Scientist: The target is a DUF6894 domain-containing protein, and the binder is a nanobody, each numbered sequentially.

Target: MSRYFFDLRDESGSLQEDPEGQEFPDLASAEENAMASAKEILAEELLHGKPLRTGLAFEIFDENRNLVLRFPFALAAEKAGAPP

Starting nanobody: QVQLVESGGGSAQPGGSLRLSCAVSGSSSIILTVGWFRQAPGKQRELVARIWITDGSTNYADSVKGRFTISRDNGWNTVYLQSNSLKPEDSAVYYCNVDAYDRRSGRGYDYWGQGTQVTVSS

Backbone model:
Amino acid sequence: MSRYFFDLRDESGSLQEDPEGQEFPDLASAEENAMASAKEILAEELLHGKPLRTGLAFEIFDENRNLVLRFPFALAAEKAGAPP
Amino acid sequence: QVQLVESGGGSAQPGGSLRLSCAVSGSSSIILTVGWFRQAPGKQRELVARIWITDGSTNYADSVKGRFTISRDNGWNTVYLQSNSLKPEDSAVYYCNVDAYDRRSGRGYDYWGQGTQVTVSS
């Protein structure tokens, strides 16, 4: 288990820091949570009439404040490729 | 849980300016949408301005377009409403409204401030 911190970067460059972090078995598990969280945030904004296209990203840090993953919300908004 | 504290209200002359502030605090929360609403005596509460985190877009009531500007600091710790070219019709109690995502619960919540009075002399 390692603690990861999910800071939110918006497209203006503004940052909302994660003061507490959350524990995950590994980075892959943290990335799965990032996908789920991004989908939920986008769903909340869609219910308020905002488009799914966004420049938001999680910047995920470990306990040493090393950036270990950048997760663009576009990945959560993107369809799995083009429609069949 | 998000706490909101409005400030910056007060009296102004017609044509004057006021800057309203909404201080936003809350552990584990991500601020998604902030709005300013106002309510004058005998009138319904109305949207004045809103800003969305997803694309930074804004929306203004027609009555304030070109005069009012919503903005925020780099961490969304404070949201502002710059109110220029004030008119007596802008007199109202102004409320901050925040939609926030709680990292721990994974849910969105709405919060309201207690309001700050703006009075523009006639």

Colleague: All structures and outcomes here are computed, and none has been confirmed by experiment.

Scientist: Is I31L/T54S likely to strengthen binding? In CDR1, I31 rests against target Q16 and bonds to it through the backbone. In CDR2, T54 meets target E45 and hydrogen-bonds through its backbone to the target's own T54.

Colleague: No, it probably weakens it, so the start remains our reference. L31 keeps the same contacts, while S54 hydrogen-bonds to target E45 and touches L56. These contacts don't clearly explain the decline.

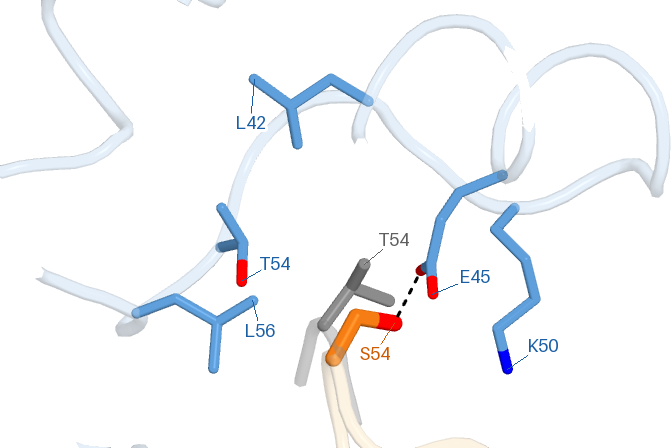
T54S near target E45, T54 and L56, with the old side chain gray, the new one orange and target residues blue. Throughout, dashed lines are the polar contacts of just the one model drawn; a bond that most other predictions lack is treated as absent in the text.

Scientist: D55 in CDR2 forms a salt bridge with target K50. R103 in CDR3 bonds to the backbone of target F6 and Q16 and lies against D18. Would skipping D55M/R103F mean missing a better binder?

Colleague: No, predicted binding falls sharply, and the nanobody can't be placed reliably. Losing either charged residue could be responsible.

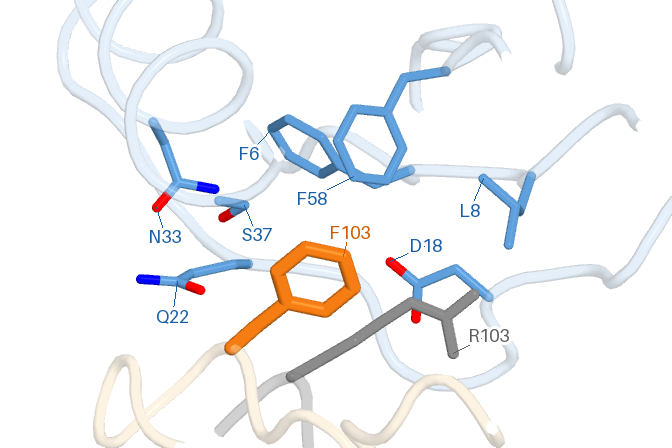
R103F with target F6, D18, Q22 and F58.

Scientist: S27 in CDR1 only grazes target E20. Should I expect S27N to change binding?

Colleague: Expect it to stay about the same, so the reference stands. N27 just brushes target P19 and E20, probably too peripheral to matter, though binder N74 loses its backbone bond to target L15.

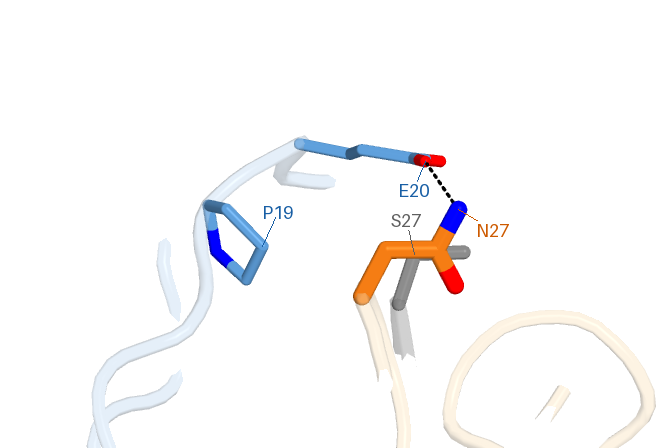
S27N beside target P19 and E20.

Scientist: Back to I31, against target Q16. Would I31R bind less well than the reference?

Colleague: No, it is predicted to bind better and becomes the reference. R31 keeps the backbone bond and packing, and adds a side-chain hydrogen bond to target Q16. Arginine probably suits this strand because it offers both a long stem to lean on and a polar tip.

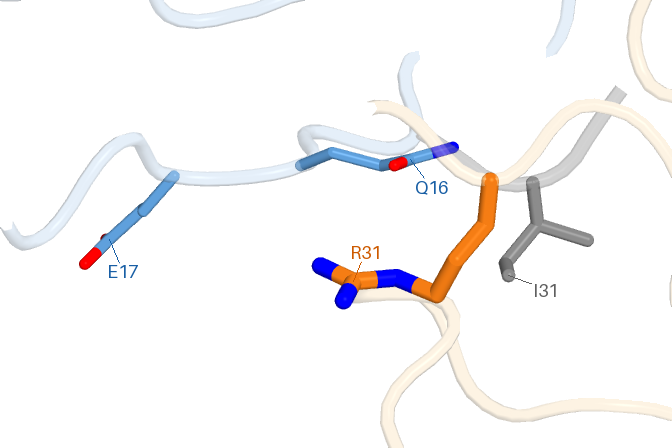
I31R with target Q16 and E17.

Scientist: Should I prioritize S28Y/G108S? S28 in CDR1 now hydrogen-bonds to target D18 and E20, while G108 in CDR3 has no consistent partner.

Colleague: Yes, predicted binding rises, and both mutations carry forward. Y28 lies against target E20 and S108 against E44, while binder S27 and Y101 gain hydrogen bonds to target E20 and S37. Added contact at both loops may help, but neither mutation can take the credit alone.

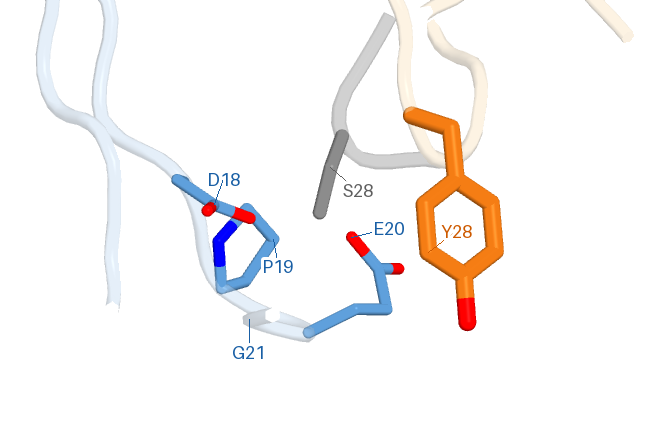
S28Y along the target loop from D18 to G21.

Scientist: Is I53P/R103Y likely to strengthen binding? I53 in CDR2 touches target L56, and R103 now has a salt bridge to target D18 and a hydrogen bond to Q22.

Colleague: No, it probably weakens it greatly, and no dependable binding arrangement emerges. Proline might distort CDR2, or tyrosine might fit poorly.

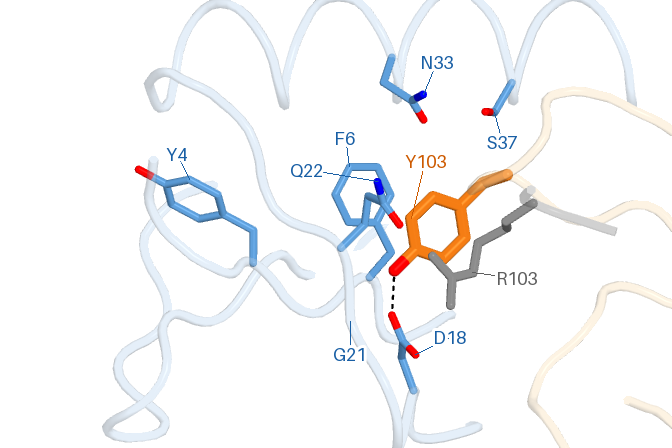
R103Y with target F6, D18 and Q22.

Scientist: I30 in CDR1 sits against target F58, and W52 in CDR2 against target K50. Would dropping I30L/W52D cost me a better binder?

Colleague: No, modelled binding is far worse. D52 makes a salt bridge with target K50, but the nanobody shifts, L30 moves to target Q16, and R31 loses its backbone bond there. The new charge pair apparently can't offset that rearrangement.

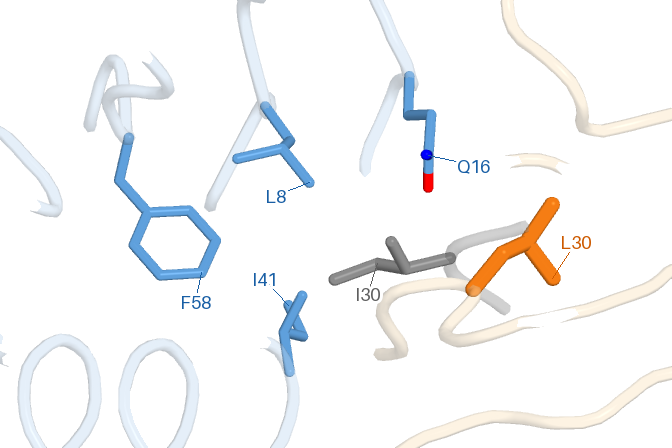
I30L with target L8, Q16, I41 and F58.

Scientist: Should I expect I53N/T54Q to leave binding intact? I53 touches target L56, and the binder's T54 now hydrogen-bonds to target E45.

Colleague: Expect a large change for the worse. N53 bonds to target R53, and Q54 moves to target E11, R53 and G55. Binder W52 and S57 lose hold of target K50, suggesting that the new polar contacts draw CDR2 out of position.

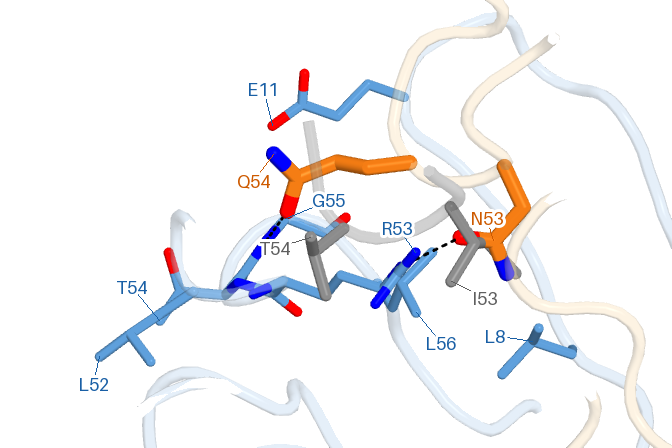
I53N/T54Q with target E11, R53, G55 and L56.

Scientist: Would W52Y/I53F bind less well than the reference? The original residues rest on target K50 and L56, respectively.

Colleague: Yes, much less well in the prediction. Y52 touches target H48 and K50, and F53 spreads across L8, D10, Q16 and L56. However, CDR3 loses its hydrogen bond to target S37 and its contact with E44, so extra bulk at 53 may unsettle the wider fit.

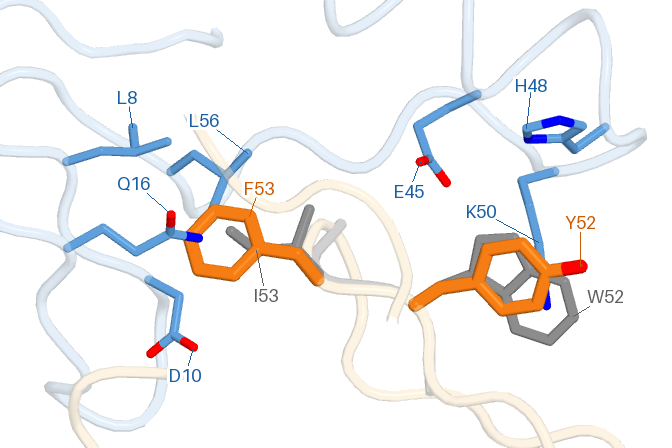
W52Y/I53F with target L8, H48, K50 and L56.

Scientist: S29 in CDR1 skims target Q16, which R31 hydrogen-bonds to. Should I prioritize S29T/R31F?

Colleague: No, predicted binding drops steeply, with no trustworthy placement. Phenylalanine can't make arginine's side-chain hydrogen bond, which may contribute, though S29T could too.

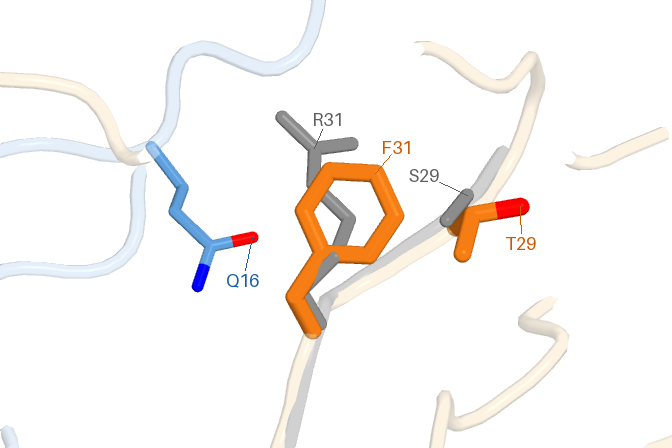
S29T/R31F beside target Q16.

Scientist: Is W52F alone likely to strengthen binding? The tryptophan lies along target K50.

Colleague: No, it probably weakens it. F52 still reaches target K50 and also touches H48, so no lost contact explains this. Tryptophan's broader ring may simply cover the lysine's hydrocarbon stem better.

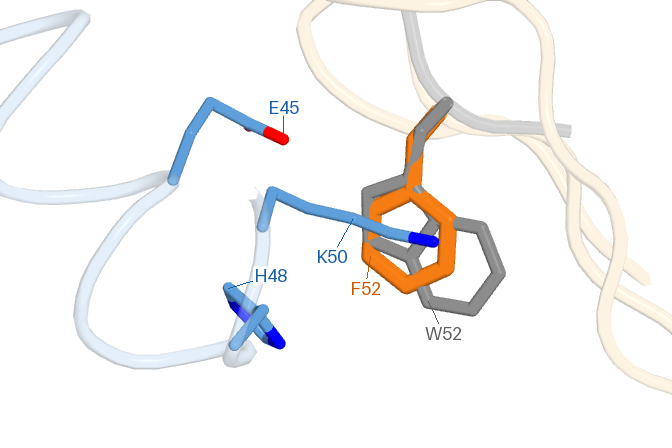
W52F with target E45, H48 and K50.

Scientist: S27 hydrogen-bonds to target E20, and R31 to target Q16. Would leaving out S27H/R31S mean missing a better binder?

Colleague: No, it is predicted to bind far worse. H27 scarcely reaches target E20, and S31 retains only the backbone bond to Q16. Serine seems too short to replace arginine, although either loss could matter.

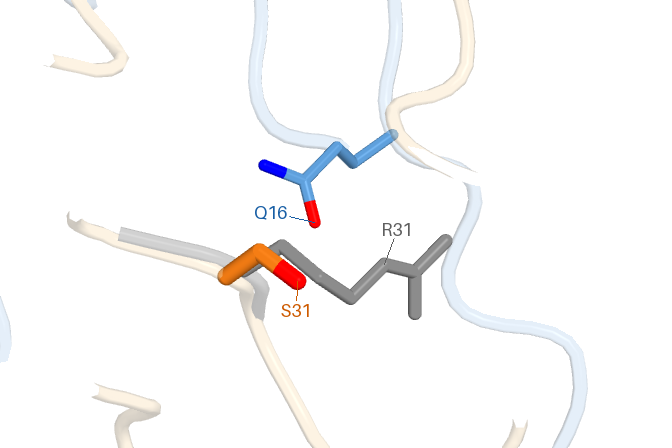
R31S beside target Q16.

Scientist: In CDR3, D99 sits near the like charges of target E44 and E45, and S108 touches E44. Should I expect D99H/S108A to change binding?

Colleague: Yes, the computed change is for the worse. H99 removes the repulsion, hydrogen-bonds to target E44 and touches H48, while A108 still meets E44. That looks favorable locally, so the cause is unclear, though binder I53 does lose contact with target L56.

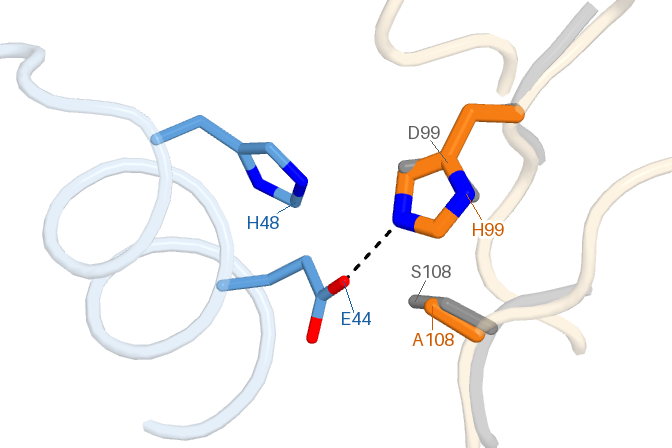
D99H/S108A with target E44 and H48.

Scientist: Would D55S bind less well than the reference? D55 has that salt bridge to target K50.

Colleague: Yes, it is predicted to be far weaker. S55 only brushes target R53, and binder S57 also loses its hydrogen bond to K50. The aspartate's charge probably helps hold that lysine against CDR2.

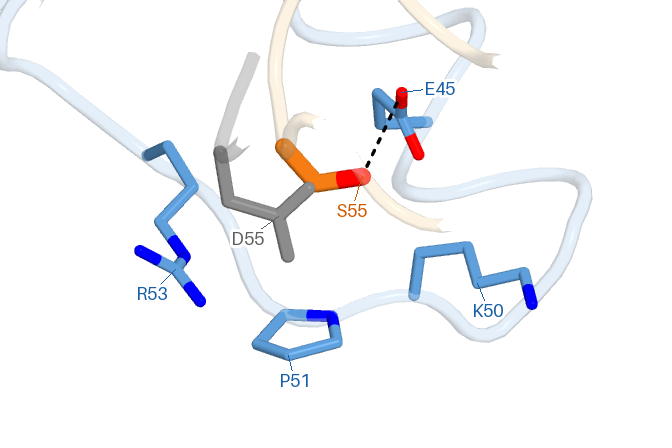
D55S with target K50, P51 and R53.

Scientist: Should I prioritize S57G? That CDR2 serine hydrogen-bonds to target K50.

Colleague: No, modelled binding falls. Glycine has no hydroxyl and hardly meets the lysine, and CDR3 loses contacts with target S37 and E44. The serine likely helps steady the interface.

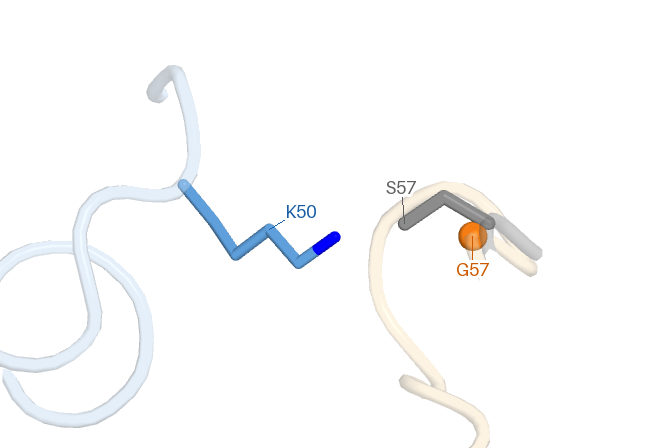
S57G beside target K50.

Scientist: Is T54Y likely to strengthen binding? The binder's threonine nestles against target E45 and hydrogen-bonds to it.

Colleague: No, it probably weakens it greatly. Y54 lies against target E45 and R53 without that bond, and R31 loses its side-chain bond to target Q16. Together with the serine and glutamine variants, this suggests that threonine's compact, branched shape fits best.

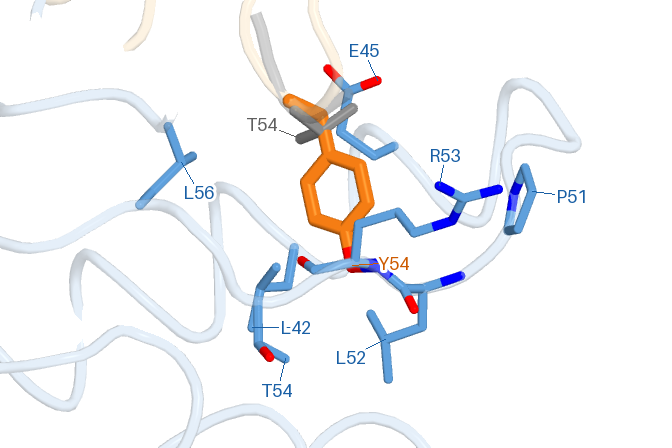
T54Y with target E45, R53 and L56.

Scientist: T33 in CDR1 now makes only glancing contact with target E45, while R103 bonds to target D18 and Q22. Would skipping T33H/R103L mean missing a better binder?

Colleague: Yes, keep it, because predicted binding improves and it becomes the reference. H33 hydrogen-bonds to target E45 and touches H48. L103 settles against target F6 and F58, while Y28 gains bonds to the backbone of target F6 and Q16. Leucine may suit those aromatic rings and leave room for Y28, but the mutations' shares can't be separated. The earlier aromatics at 103 also had partner mutations, so their effect remains uncertain.

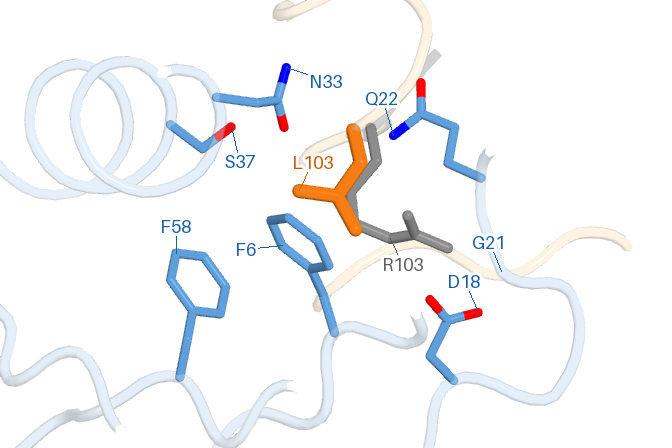
R103L with target F6, D18, Q22 and F58.

Scientist: Which design is best overall?

Colleague: That last variant, which carries S28Y/I31R/T33H/R103L/G108S. It has a confidently modelled interface and is predicted to bind far better than the start.

Final nanobody: QVQLVESGGGSAQPGGSLRLSCAVSGSYSIRLHVGWFRQAPGKQRELVARIWITDGSTNYADSVKGRFTISRDNGWNTVYLQSNSLKPEDSAVYYCNVDAYDLRSGRSYDYWGQGTQVTVSS

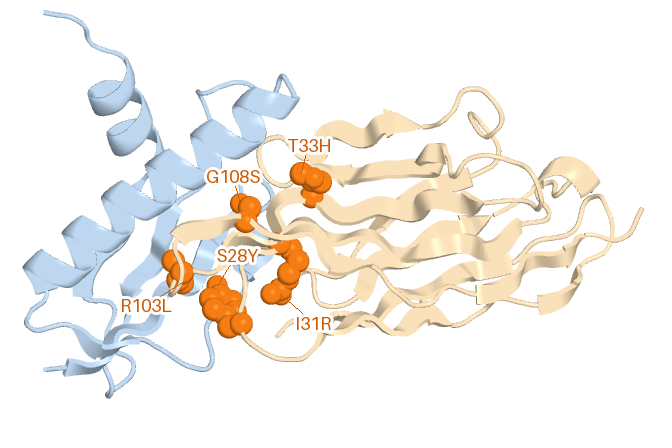
The final complex, with the target pale blue, the binder pale orange and side chains that differ from the start as orange spheres.

Scientist: So what does this target want from a binder?

Colleague: The predictions favor a long hydrogen-bond donor at binder position 31, facing target Q16. Around target K50, they favor a broad ring at 52, a negative charge at 55 and a hydroxyl at 57, although the D55 salt bridge isn't evident in the final model. They also favor keeping I53 against target L56 and a compact threonine at 54.

The mutations that helped in pairs put tyrosine at 28 along the target's acidic loop, histidine at 33 and serine at 108 against its helical glutamates, and leucine at 103 against its phenylalanines. Binder I30 and L32 add hydrophobic contact, Y101 meets the helix, and framework R72, N74 and W76 hold the target from D10 to Q16, though none of these was varied alone.

The predictions argue against bulky replacements at 53 and 54, removing the partners of target K50, and adding a salt bridge or hydrogen bond at the expense of the surrounding fit.